Student: The target is the P/Homo B domain of the dibasic-processing endoprotease from Yarrowia lipolytica.

Target sequence: VNNQTSFHSEVKTVSQKVKYNEPLKSVITVTRDDLDKVNFKRAEHITAVLNLEASYRGHVRVLLKGPRGVVSELAALRRDDRSKDGYDNWAFMSVAHWADEGEGDWELTVENTGEQDQVELVNWQLNVFGEQKD

Starting minibinder: GEYRKMEVEGVPVEMELDRGKATATNRAEDLTEEEARRLFRLLVREIHREEPGANVILKAKLKR

A model of the two together, with the target as the first chain:
């Protein structure tokens, strides 16, 4: 019988500005112990919850690289998105990491493509949803 | 990419469709985590009917 389960990381505080064309990387590591506590077998989707400040939101690109090297582009560049609101408590959900066993490094990359922009990654949290072991 | 507006059980989303990828953004109202997950599952099901295995991303602001 397939049953669902999930792992929810602690919020990772970063509080770092993202300089023009200097990608900022932040890692949340998921351990075997973390996954064993929730009887996790493999992922069906992930949710990254971000708090990110941006003076021009569409100049910001966000990538998530899973432990097996798969990269999902959570936020693409969008020249017409001129919002100054950033991503205040936004969830980014992706199925790109389907079937990943989950253990290892999950690397968030934030890119700032606006030379005069102010961008800051405040914090983020990783949530992995999937099948429970038998 | 193709841009499309759609509703999933009354929740509006703005879609950007590219080969093998669909990105949806909800702009209407802040969602609870459970509402966002439900929306995401329904969206994945809808997109996968047309393109099985496509990468689907949903962006949504959450309620505090």
């Amino acid at each position: 019988v397939n049953n669902q389960t999930s792992f929810h990381s602690e919020v990772k505080t970063v509080s770092q500005k993202v300089k023009y064309n200097e990608p900022l990387k932040s890692v949340i590591t998921v351990t075997r112990d973390d996954l064993d506590k929730v009887n996790f077998k493999r992922a069906e989707h992930i949710t990254a919850v971000l708090n990110l400040e941006a003076s021009y939101r569409g100049h910001v690109r966000v990538l998530l690289k899973g432990p097996r090297g798969v990269v999902s582009e959570l936020a693409a560049l969008r020249r017409d998105d001129r919002s100054k609101d950033g991503y205040d408590n936004w969830a980014f959900m992706s199925v790109a990491h389907w079937a990943d066993e989950g253990e290892g490094d999950w690397e968030l990359t934030v890119e700032n493509t606006g030379e005069q922009d102010q961008v800051e990654l405040v914090n983020w949290q990783l949530n992995v949803f999937g099948e429970q072991k038998d | 990419g193709e841009y499309r507006k759609m509703e999933v059980e009354g929740v509006p989303v703005e879609m950007e469709l590219d080969r093998g990828k669909a990105t949806a953004t909800n702009r209407a109202e802040d969602l609870t985590e459970e509402e966002a997950r439900r929306l995401f599952r329904l969206l994945v099901r809808e997109i996968h009917r047309e393109e099985p295995g496509a990468n689907v991303i949903l962006k949504a602001k959450l309620k505090r």

All structures and binding effects here are computed predictions, not measurements.

What does the binder variant F40K/L58M do?

Tutor: Helix residue F40 rests against target H45, M93, S94 and V95, while L58 in strand 4 pairs with M93's backbone. The variant ranks far lower, with no reliable binding pose. Lysine probably suits that largely nonpolar patch poorly, though neither substitution is isolated.

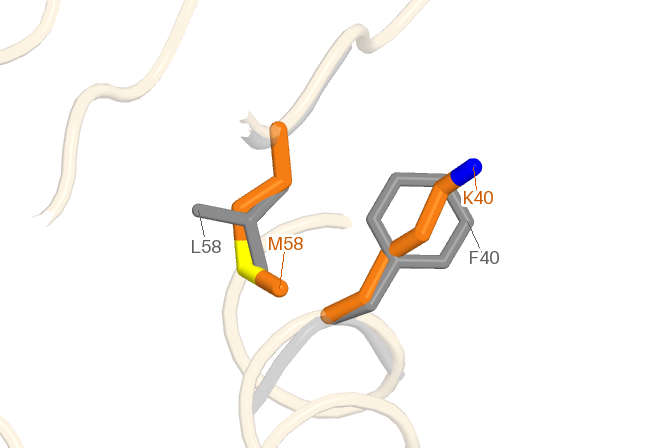
F40K/L58M, with the old binder overlaid on the new pose and no target residue within range; close-ups show old side chains gray, new ones orange and target residues blue. Only one of the repeated predictions is pictured each time, with dashes for its possible hydrogen bonds; only those that persist from model to model count as bonds in the text.

Student: And K21Y/F40M/V56F?

Tutor: Besides replacing F40, this alters K21, which forms a salt bridge with target E73, and V56, which pairs with target V95's backbone. Predicted affinity is much lower. F56 keeps the pairing, but the bridge disappears and M40 reaches only V95, suggesting that methionine covers the patch less well.

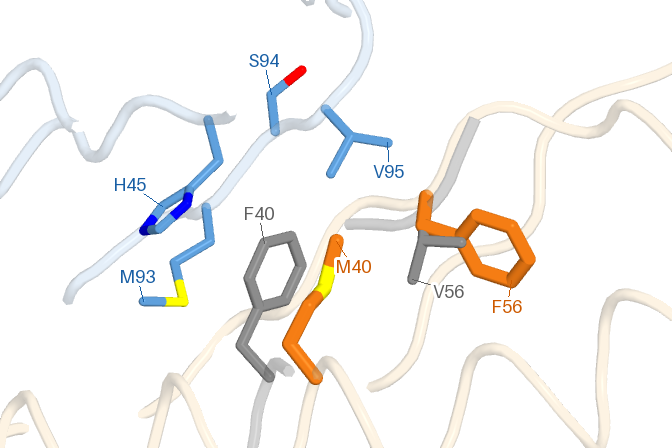
F40M/V56F beside target H45, M93, S94 and V95.

Student: What about R37E/L58M/K59E?

Tutor: R37 touches target F129, L58 touches M93, and K59 lies on target W90 and F92 near positively charged R78. This ranks lower. E59 forms a salt bridge with R78, E37 hydrogen-bonds to target H45, and M58 retains its contacts. However, binder T25 loses W90 and N55 loses target A96, which may outweigh the gains.

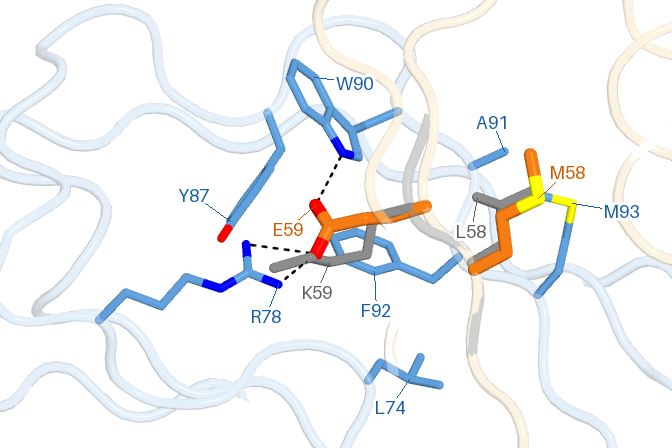
K59E/L58M near target R78, W90, F92 and M93.

Student: How does N26I/N55Q/L62P fare?

Tutor: N26 grazes target W90, N55 hydrogen-bonds to target A96, and loop residue L62 contacts target V49 and A91 while pairing with N89's backbone. Predicted affinity is lower. Q55 loses the hydrogen bond, and P62 merely rests on N89 and W90. Proline lacks a backbone NH, which could explain the lost pairing.

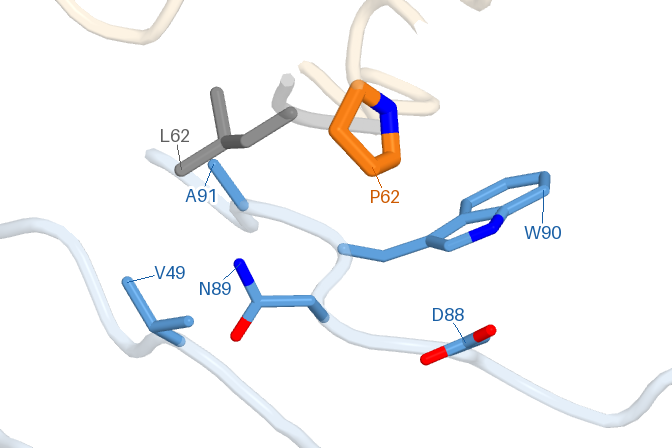
L62P among target V49, N89, W90 and A91.

Student: And M6L/I57V/K59Q?

Tutor: M6 makes no lasting contact, I57 touches target S94, and K59 sits near target R78. The variant ranks higher and becomes the parent sequence. V57 adds contact with target L74, while Q59 hydrogen-bonds to R78 and L74's backbone, still covering W90 and F92. Replacing charge repulsion with hydrogen bonds plausibly helps, though the other substitutions may contribute.

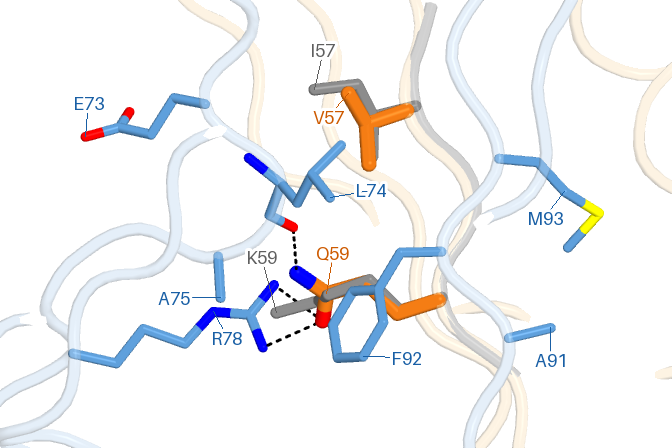
K59Q/I57V near target L74, R78 and F92.

Student: What happens with T23Q/A36W/K61M?

Tutor: T23 brushes target R78, helix residue A36 meets target M93, and K61 forms a salt bridge with target D88 while lying on W90. Predicted affinity is far lower, and no dependable pose emerges. Tryptophan may crowd M93, and methionine cannot supply the charge for D88.

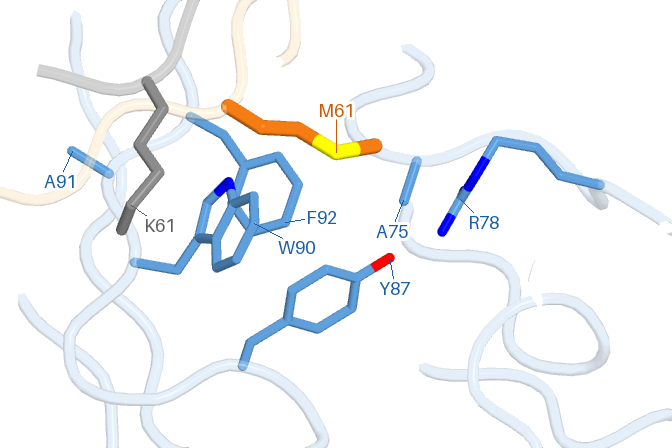
K61M near target R78, Y87 and W90, with the old binder overlaid on the new pose.

Student: And F40R/K61R/K63T?

Tutor: F40 covers the target's M93 patch, K61 bonds to target D88, and K63 grazes target N89. This ranks far lower. R40 hydrogen-bonds to target H45 but loses S94 and V95, and neither R61 nor binder R64 forms a salt bridge with D88. Both regions probably contribute to the drop.

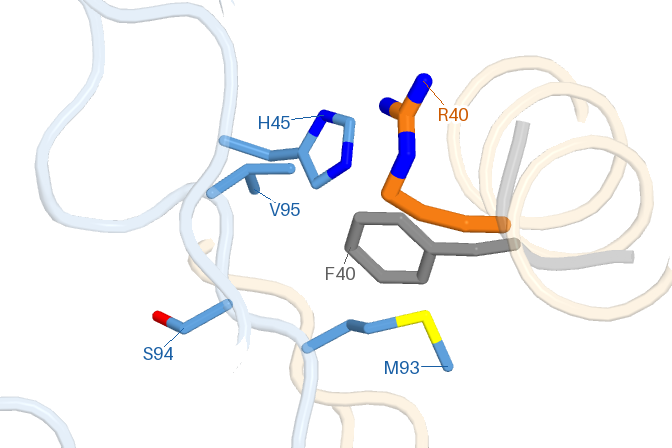
F40R against target H45, M93, S94 and V95.

Student: What does G1S/E34A do?

Tutor: Neither the N-terminal G1 nor helix residue E34 steadily touches the target. Predicted affinity is slightly higher, so both substitutions enter the parent sequence. The new residues make no steady contacts either, leaving the gain unexplained.

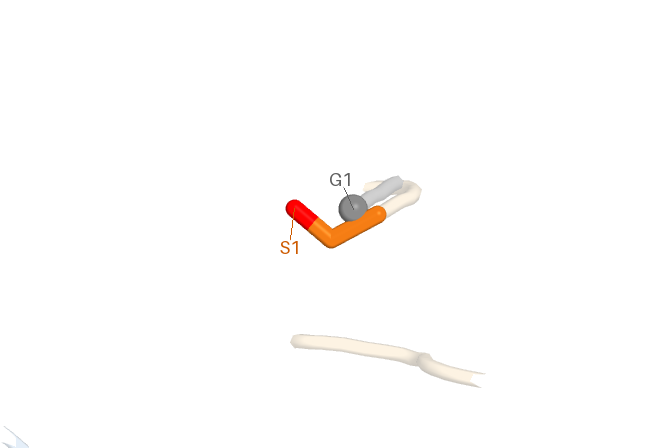
G1S, with no target residue near enough to draw.

Student: How about V56M/K61M/L62T?

Tutor: V56 and L62 pair with the target backbone at V95 and N89, and K61 holds target D88. The variant ranks much lower, without a trustworthy pose. Losing lysine's charge and leucine's nonpolar bulk may loosen that end of strand 4, although V56M could also matter.

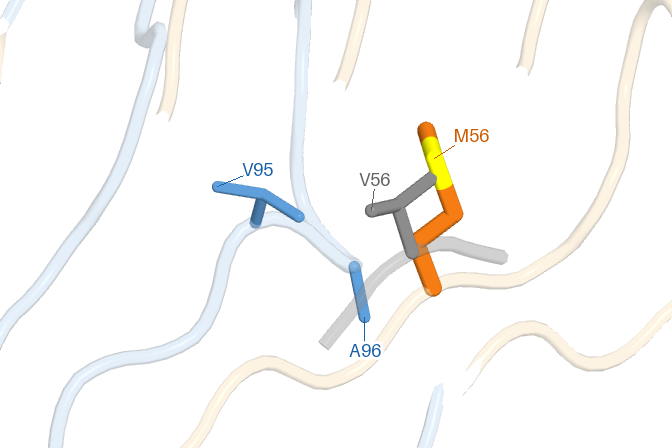
V56M beside target V95 and A96, with the old binder overlaid on the new pose.

Student: And R37E/R41E/A54V?

Tutor: R37 leans on target F129, R41 has no stable contact, and A54 skims target V95. Predicted affinity is essentially unchanged, and the parent sequence stays. E37 keeps F129 and hydrogen-bonds to target H45 and T47, a gain perhaps offset by binder V56 losing its packing against V95.

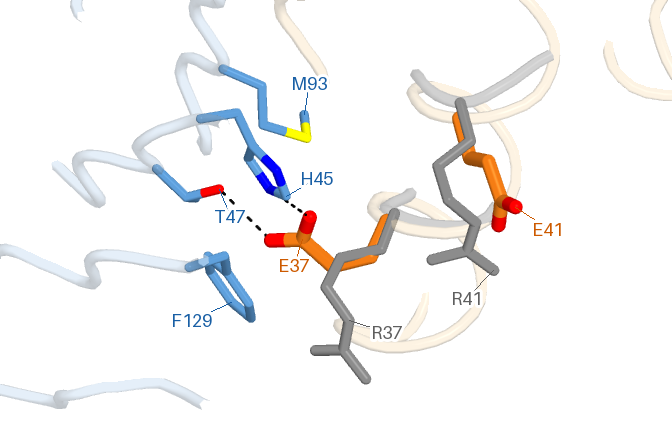
R37E/R41E with target H45, T47, M93 and F129.

Student: What about R27P/D30A/V57I?

Tutor: Loop residue R27 forms a salt bridge with target D81, near R57 and R78; D30 has no steady partner, and V57 touches target L74. This ranks lower. I57 adds target S94, but P27 loses the bridge, and binder V44 and V56 stop packing against target V95. The missing charge pair or a stiffer loop may be responsible.

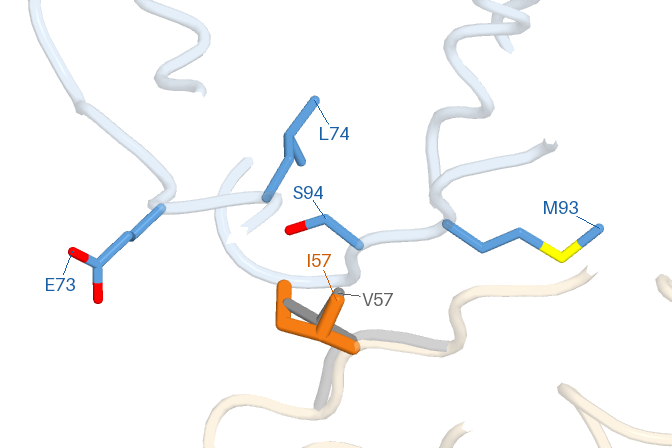
V57I beside target E73, L74, M93 and S94.

Student: And N26G/A34E/V57I?

Tutor: N26 lightly touches target W90, A34 has no steady contact, and V57 meets target L74. It ranks about level with the parent sequence, which is retained. I57 makes only glancing contacts; binder K21 loses its bridge to target E73, while binder E14 gains one to R78, possibly compensating. Isoleucine alone therefore seems unlikely to explain the previous drop.

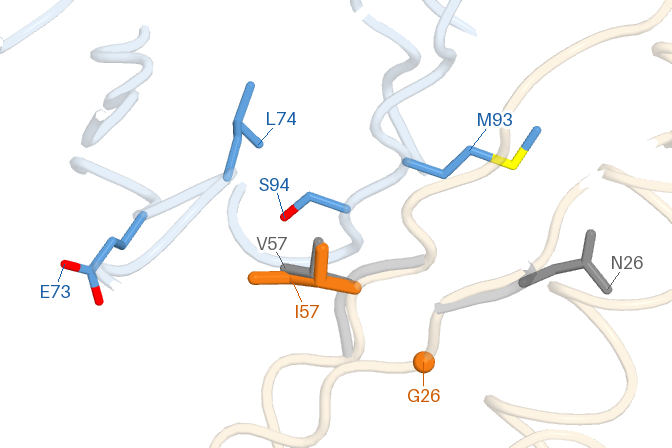
V57I/N26G with target E73, L74, M93 and S94.

Student: What comes of E16I/E29R/H48R?

Tutor: None of these positions steadily contacts the target in the parent sequence. The variant ranks slightly higher and is carried forward. R48 reaches from the helix to target V95, I16 grazes target R78, and R29 finds no partner. Arginine's long side chain may extend the packing, but its effect is not isolated.

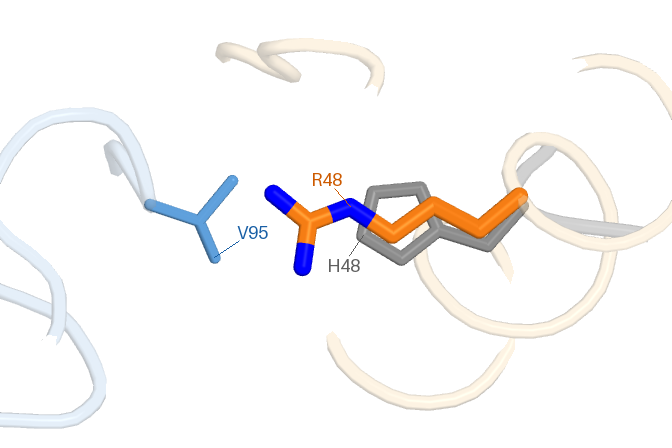
H48R beside target V95.

Student: And K21R/E51N/N55H?

Tutor: K21 pairs with target E73, E51 has no lasting contact, and N55 rests on target A96. Predicted affinity is lower, so the parent sequence stands. R21 and H55 keep those partners, while target R78 trades a hydrogen bond with binder T25 for a salt bridge with E14. These contacts do not clearly explain the decline.

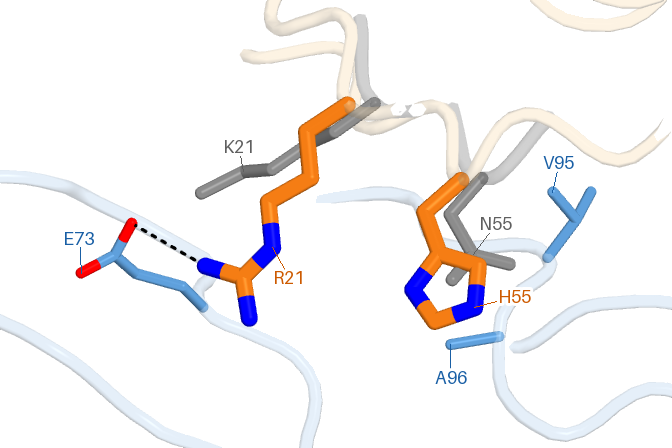
N55H/K21R near target E73, V95 and A96.

Student: Which design ranks highest overall?

Tutor: The one carrying G1S/M6L/E16I/E29R/E34A/H48R/I57V/K59Q, with a confidently modelled interface and far higher predicted affinity than the start.

Its sequence: SEYRKLEVEGVPVEMILDRGKATATNRARDLTEAEARRLFRLLVREIRREEPGANVVLQAKLKR

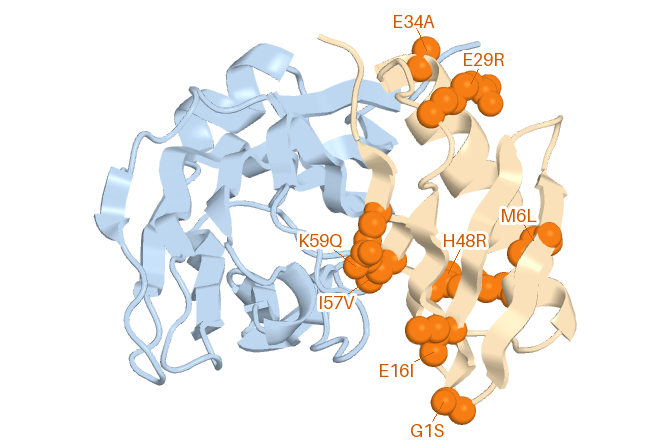
The final complex, with the target pale blue, the binder pale orange and substituted side chains as orange spheres.

Student: What does this target want from a binder?

Tutor: The predictions favor backbone pairing from binder positions 56, 58, 60 and 62 to target V95, M93, A91 and N89. Along that stretch, they favor neutral, polar Q59 beside target R78, K61 and R64 for target D88, and nonpolar L62 against target V49 and A91. On the helix, they favor aromatic F40 and small A36 over target M93, with V44 and R48 covering V95. Binder K21 and R27 add salt bridges to target E73 and D81.

Variants with positive charge or methionine at 40, tryptophan at 36, proline at 27 or 62, or a replacement for K61 all rank lower. Those choices look best avoided, although each appears only alongside other substitutions.